# Minibinder replacements against a luxR-type HTH protein

The target is an HTH luxR-type domain-containing protein from a Bacteroidota bacterium.

Target sequence: MANNKIHHTNKKSSPISELSDQSKRTEAVSMALNIIQKNESLKALSMKIDKFRANPKFAVCYSELFELQNMIRETLQLDKDRDTFQLYVRENNNLFYSALYNKYPNLTPSEIRLSSLIRLDLSSKEIASILNISSKSVEMNRYRLRKKMQLSGKVNLSDFIRNI

Starting minibinder: MSLTKEERFARDMQYLFEILDALDEISRIEDEGGTSEAALAEIERLYRRVDALEAKLSPGLKALSAESPEEFLRYYREFLREQ

The predicted pose of the binder on its target:
């Protein structure tokens, strides 16, 4: 297995361990992208329903259209795929969570979750789609996380978190 | 001079607009792979601007932004509708 890519360094983790970590990351990213695709499709459907609700021609159906949007909203809120994904990420990144907790023991659960998503190289827009919150909320939370970690303005948050 | 509640709210919403605009600009630079020294310096300048603007927010709104960013942004969206 892939020892030739290490160029004879002796301090690296085993090739089998590195492959397992890459496989877990690839699966986590695949799960994230599936969640994003589903959530963006549901949001697009809700926007189409908004257009019907804005049209007086469909006034007799406004109650039913509102109920359809409620079903979409509940699906986005109670997303079992997101719960499964978050559990998978938590259970497969123990070294990262240990390091994060040791260095920043005062992070909230929400901040820890955000850090794990940033570690996967997901953009603010992608994270917002997964968490079903606005991109601006994600940007505010990233700013606050930077401040809590006391990073200077030249330090990229994503690079910093990937190297924890 | 004493500002009315409405004037303080409008002022705070203007600061919020500028904060979010600066954060959007940072996000755009990072998404474009901005790793040059000039890009990093611009990001640092924008973060300093956000720090200064956040310090000007009324304490209640600043606390709300830390606790509930979605509720905070709801006030911003309502402000835009009133424009």
């Amino acid at each position: 297995m892939a020892n030739n890519k290490i160029h004879h360094t002796n301090k690296k983790s085993s090739p089998i361990s590195e492959l397992s970590d890459q496989s877990k990351r690839t699966e986590a990213v695949s799960m994230a992208l599936n969640i994003i695709q589903k959530n963006e499709s549901l949001k697009a459907l809700s926007m189409k329903i908004d257009k019907f609700r804005a049209n007086p021609k469909f006034a007799v159906c406004y109650s039913e259209l509102f109920e359809l949007q409620n079903m979409i909203r509940e699906t986005l809120q109670l997303d079992k795929d997101r719960d499964t994904f978050q559990l998978y990420v938590r259970e497969n990144n123990n070294l990262f969570y240990s390091a994060l907790y040791n260095k920043y023991p005062n992070l909230t659960p929400s901040e820890i979750r955000l850090s794990s998503l940033i570690r996967l190289d997901l953009s603010s827009k992608e994270i917002a789609s997964i968490l079903n919150i606005s991109s601006k909320s994600v940007e505010m939370n990233r700013y606050r996380l930077r401040k809590k970690m006391q990073l200077s303005g030249k330090v990229n948050l994503s690079d910093f978190i990937r190297n924890i | 001079m004493s500002l009315t509640k409405e004037e303080r709210f409008a002022r705070d919403m203007q600061y919020l607009f500028e904060i979010l605009d600066a954060l959007d600009e940072i996000s755009r630079i990072e998404d474009e792979g901005g790793t040059s020294e000039a890009a990093l310096a611009e990001i640092e300048r924008l973060y300093r601007r956000v720090d200064a603007l956040e310090a000007k927010l009324s304490p209640g709104l600043k606390a709300l932004s830390a606790e509930s960013p979605e509720e905070f942004l709801r006030y911003y969206r309502e402000f835009l509708r009133e424009q």

Every structure and outcome here is a computed prediction, and none has been confirmed by experiment.

## Facing the target's arginines

Problem: Round 1 takes the starting design as the reference, the best so far. Binder Tyr47, on helix 2, rests against target Tyr143 and Arg146, and Ala66, on helix 4, against target Arg144. Is Tyr47→Arg/Ala66→Tyr an upgrade?

Solution: No, a predicted downgrade, so the reference stays. The variant cannot be placed reliably. Arg47 may repel the target's positive charges, or Tyr66 may be too bulky.

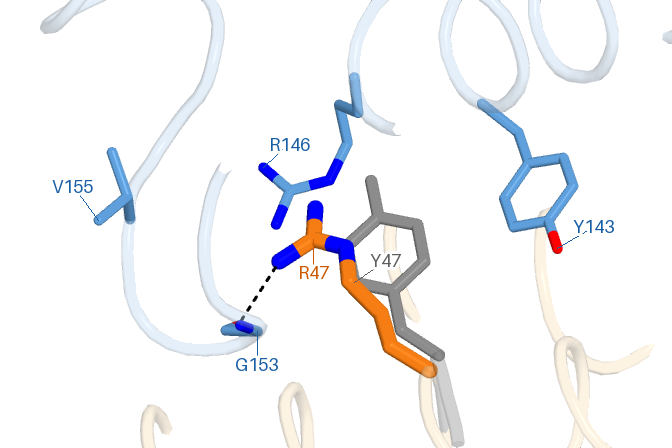
Tyr47→Arg near target Tyr143 and Arg146, with the old side chain gray, the new one orange and target residues blue. In every panel, a dashed line is a polar contact in that particular model; the text counts only contacts that most of the models share.

Problem: On binder helix 1, Ile19 grazes target Met140, while Glu30 forms a salt bridge with Arg142 and a hydrogen bond with Asn156. What is the expected binding outcome of Ile19→Leu/Glu30→Thr?

Solution: Probably diminished binding, and the pair is dropped. The binding geometry becomes uncertain. Short, neutral threonine cannot form the salt bridge, a plausible cause, though Leu19 may contribute.

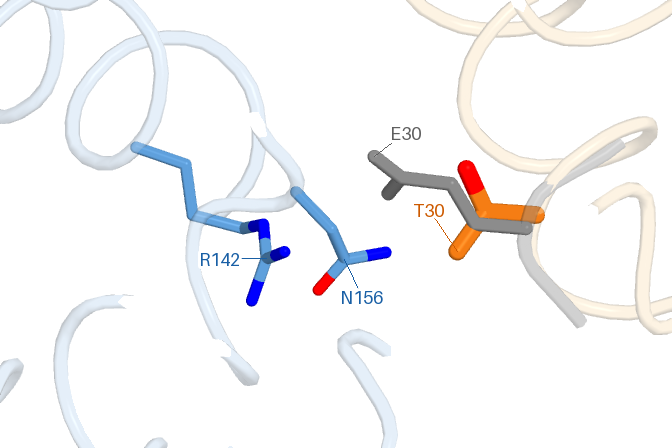
Glu30→Thr beside target Arg142 and Asn156.

Problem: Binder Glu30 pairs with target Arg142, and Tyr47 lies against target Tyr143 and Arg146. Would Glu30→Ser/Tyr47→Asn be considered affinity-maturing?

Solution: No, predicted affinity erodes sharply, and the reference stands. No dependable complex emerges. These small neutral residues supply neither negative charge nor broad packing surface, which may cost two anchors at once.

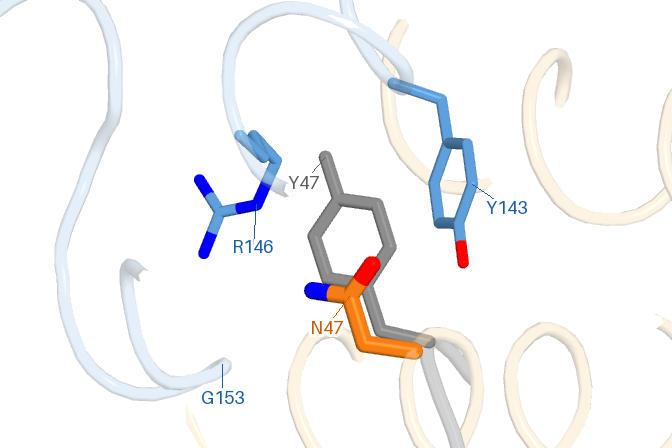
Tyr47→Asn near target Tyr143, Arg146 and Gly153.

## Around the rim

Problem: Binder Arg48 has no lasting target contact, while Glu70, on helix 4, hydrogen-bonds to target Ser134. Does Arg48→Glu/Glu70→Asp weaken or strengthen the grip?

Solution: Neither, the modelled grip is essentially unchanged, and the pair is not kept. Glu48 also stays clear, while Asp70 touches target Ile133 and hydrogen-bonds to Ser137. The shorter acid seems to trade one serine for another.

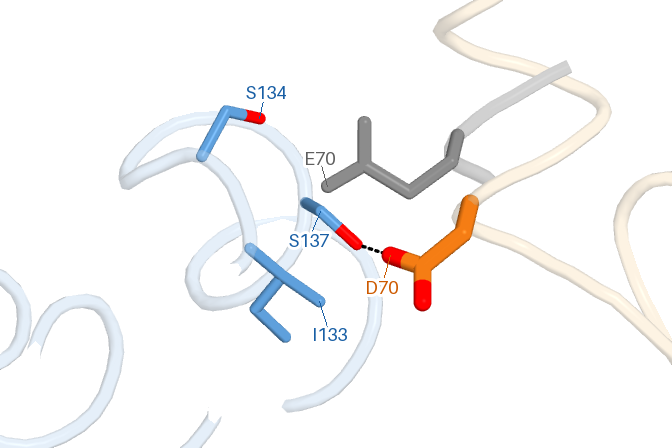
Glu70→Asp among target Ile133, Ser134 and Ser137.

Problem: Binder Asp24, on helix 1, forms a salt bridge with target Lys136 but sits near the like-charged Glu139. Binder Leu40 brushes target Lys154. Is Asp24→Arg/Leu40→Tyr an upgrade?

Solution: No, a computed downgrade, so both are discarded. The binder's position is unresolved. Arginine could suit Glu139, but repulsion from Lys136 may outweigh that, and the bulkier Tyr40 could also interfere.

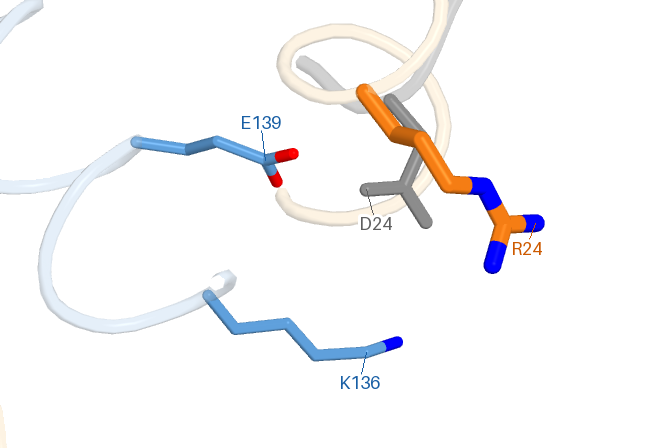
Asp24→Arg beside target Lys136 and Glu139.

Problem: Binder Asp31, on helix 1, just reaches target Ser123, and the binder's loop residue Ser65 hydrogen-bonds to target Arg144. What binding outcome is expected from Asp31→Trp/Ser65→Trp?

Solution: Probably diminished binding, leaving the reference in place. No trustworthy arrangement is found. Either large ring could crowd a site that previously held a small polar side chain.

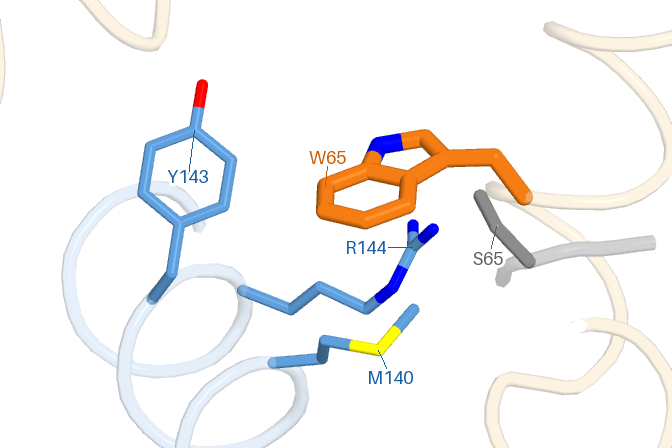
Ser65→Trp near target Met140, Tyr143 and Arg144.

Problem: Binder Ile43, on helix 2, lightly meets target Gly153, and Glu70 hydrogen-bonds to target Ser134. Would Ile43→Tyr/Glu70→Met mature affinity?

Solution: No, modelled affinity falls steeply, and neither is retained. The docking is unreliable. Methionine lacks the carboxylate that glutamate and aspartate offer the target's serines, a likely cost, although Tyr43 may also fit poorly.

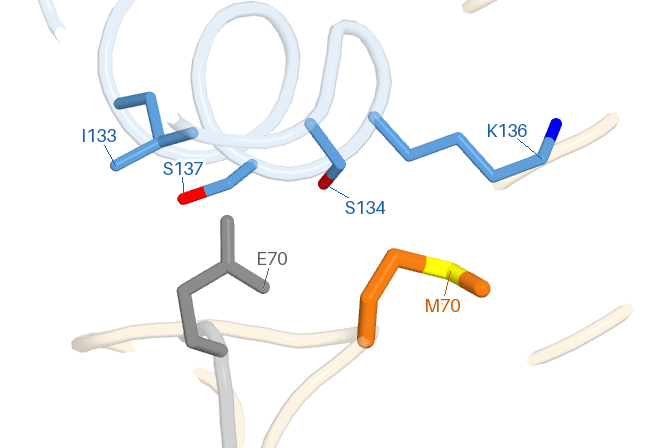
Glu70→Met near target Ser134, Lys136 and Ser137, with the variant laid onto the earlier design's pose.

## Position 47 and the basic patch

Problem: Binder Tyr47 leans on target Tyr143 and Arg146, while Leu61, on helix 3, makes no persistent target contact. Does Tyr47→Glu/Leu61→Val weaken or strengthen the grip?

Solution: It strengthens the predicted grip, and this variant becomes the reference. Glu47 forms salt bridges with target Arg146 and Lys147, and binder Glu30 also gains Arg146. Val61 remains away from the target. Complementary charge is a plausible reason, but an indirect effect of valine cannot be excluded.

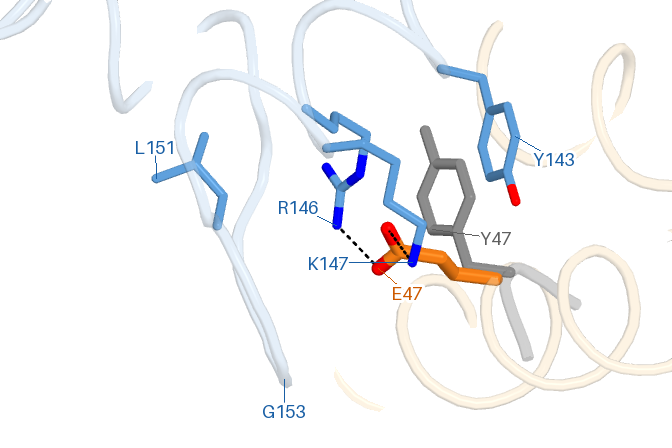
Tyr47→Glu near target Tyr143, Arg146 and Lys147.

Problem: Binder Asp24 pairs with target Lys136 and touches Glu139, while Glu47 bridges to target Arg146 and Lys147. Is Asp24→Glu/Glu47→Tyr an upgrade?

Solution: Yes, a predicted upgrade and the new reference, carrying Glu24 and Val61 with Tyr47 restored. Glu24 keeps the salt bridge and also lies along Lys136, while Tyr47 returns to Tyr143. The binder shifts, bringing its Leu16 and Ile19 against target Met140 but breaking Glu30's salt bridges. The longer acid and added hydrophobic contact may outweigh the lost charge pairs. Position 47 apparently works through either charge or aromatic packing.

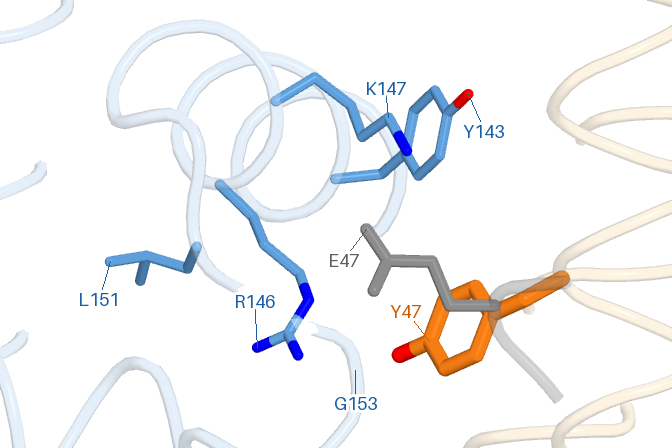
Glu47→Tyr near target Tyr143, Arg146 and Lys147.

## Helix 4 and the target's serines

Problem: Binder Lys62, on helix 3, skims target Arg144. Binder Glu71 touches target Ile133 and hydrogen-bonds to Ser137 and the Ser134 backbone. What is the expected binding outcome of Lys62→Asp/Glu71→Val?

Solution: Probably much diminished binding, so the reference holds. Neither new residue keeps a steady target contact, and binder Leu16 and Ile19 leave target Met140. Valine's side chain cannot hydrogen-bond, which may loosen helix 4, though Asp62 could share responsibility.

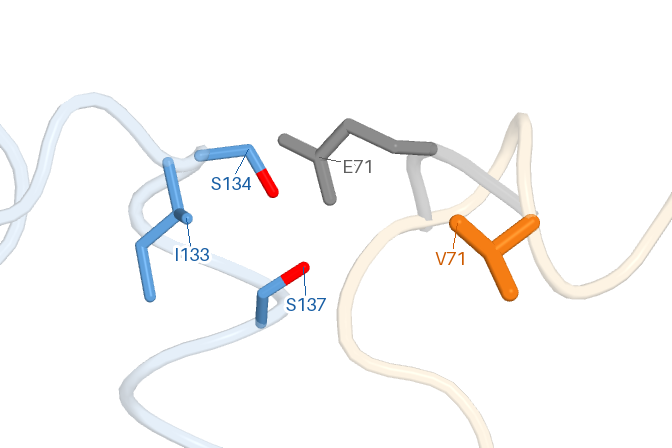
Glu71→Val near target Ile133, Ser134 and Ser137.

Problem: Binder Glu67 hydrogen-bonds to target Ser110 and, through backbone, to Asn141. Binder Ser68 only grazes target Ile133 and Ser137. Would Glu67→Thr/Ser68→Ile count as affinity-maturing?

Solution: No, computed affinity stays about flat, and the reference is unchanged. Thr67 rests on Ile133, and Ile68 makes backbone hydrogen bonds with target Ser134 and Ser137. These gains may offset losses that include binder Asp21's salt bridge to target Lys136.

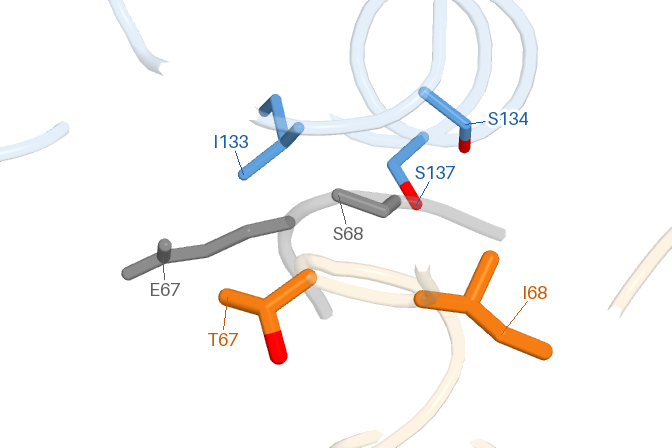
Glu67→Thr/Ser68→Ile near target Ile133, Ser134 and Ser137, with the old binder laid onto the new pose.

Problem: Binder Leu20, on helix 1, lies against target Lys136 and Met140. Binder Glu70 hydrogen-bonds to target Ser134 and forms a salt bridge with Lys136. Does Leu20→Asp/Glu70→Trp weaken or strengthen the grip?

Solution: It greatly weakens the predicted grip, and both are dropped. Asp20 gains a salt bridge to Lys136 but loses Met140. Trp70 touches Ser134 and Lys136 without the acid's bonds to either. One new charge pair seemingly cannot repay the lost hydrophobic cover and polar contacts.

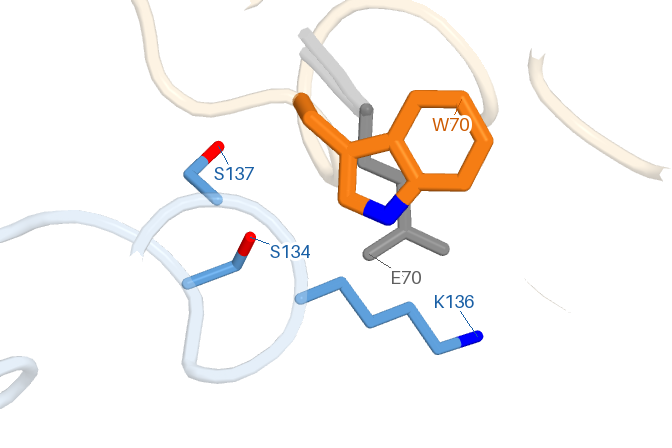
Glu70→Trp beside target Ser134, Lys136 and Ser137.

## Helix 1 along Met140 and Arg142

Problem: Binder Leu23, on helix 1, nestles against target Glu139, Met140 and Tyr143. Binder Pro69, on helix 4, meets target Ser137 and Met140. Is Leu23→Val/Pro69→Ile an upgrade?

Solution: Yes, a modelled upgrade, and both join the reference. Val23 keeps leucine's partners, while Ile69 only brushes target Met140 and Arg144. The binder shifts, and its Glu30 regains target Arg142. Smaller valine may let helix 1 settle differently, but the two replacements' effects are not separated.

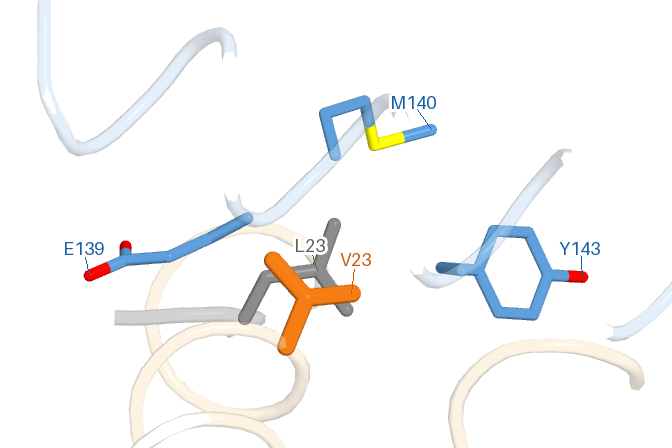
Leu23→Val against target Glu139, Met140 and Tyr143.

Problem: Binder Asp31 now touches target Ser123, hydrogen-bonds to Ser124 and forms a salt bridge with Arg142. Binder Ala66 sits against target Ser137 and Met140. What binding outcome is expected from Asp31→Asn/Ala66→Lys?

Solution: Probably far weaker binding, so the reference remains. No convincing placement survives. Asparagine keeps aspartate's size but loses its charge, and lysine, like tyrosine earlier, may overfill alanine's space. Either could be responsible.

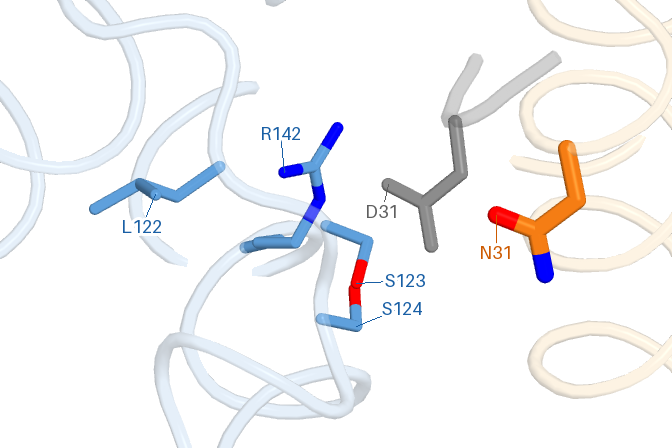
Asp31→Asn near target Ser123, Ser124 and Arg142, with the variant laid onto the earlier design's pose.

Problem: Binder Val23 contacts target Glu139, Met140 and Tyr143, and Asp31 engages target Ser124 and Arg142. Would Val23→Leu/Asp31→Glu be considered affinity-maturing?

Solution: No, predicted affinity erodes, and the pair is not adopted. Leu23 touches the same residues, but Glu31 has no stable partner, and binder Glu24 loses its salt bridge to target Lys136. Glutamate may be too long for aspartate's niche, or leucine may displace the helix.

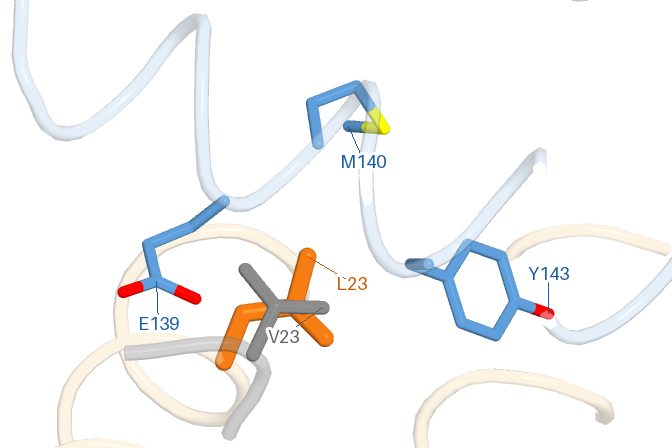
Val23→Leu against target Glu139, Met140 and Tyr143.

## What this target wants

The best design comes from round 13. It carries Leu23→Val/Asp24→Glu/Leu61→Val/Pro69→Ile and is predicted to bind far better than the start, with a confidently modelled interface.

Final minibinder: MSLTKEERFARDMQYLFEILDAVEEISRIEDEGGTSEAALAEIERLYRRVDALEAKLSPGVKALSAESIEEFLRYYREFLREQ

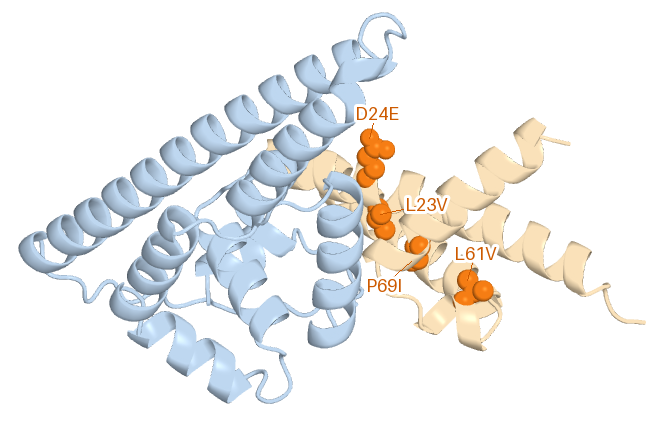
The whole final complex, with the target pale blue, the binder pale orange and side chains that differ from the start as orange spheres.

The predictions favor a hydrophobic center ringed by acids, though every replacement was tested in a pair. Binder Ile19, Leu20, Val23 and the small Ala66 cover target Met140, while Val23, Tyr47 and Val50 meet target Tyr143. Glutamate also serves at binder position 47.

Around that center, the modelled binder's acids answer the target's positive charges: Glu24 with Lys136, Glu30 with Arg142 and Arg146, Glu37 with Lys154, and Asp51 and Glu54 with Lys147. The short Asp31 suits target Ser124 and Arg142, and either acid at binder position 70 suits the serines near target Lys136.

The predictions disfavor designs with arginine at binder positions 24 or 47, a neutral residue at 30, 70 or 71, a charge at 20, bulk at 65 or 66, or any of the tested substitutes for Asp31.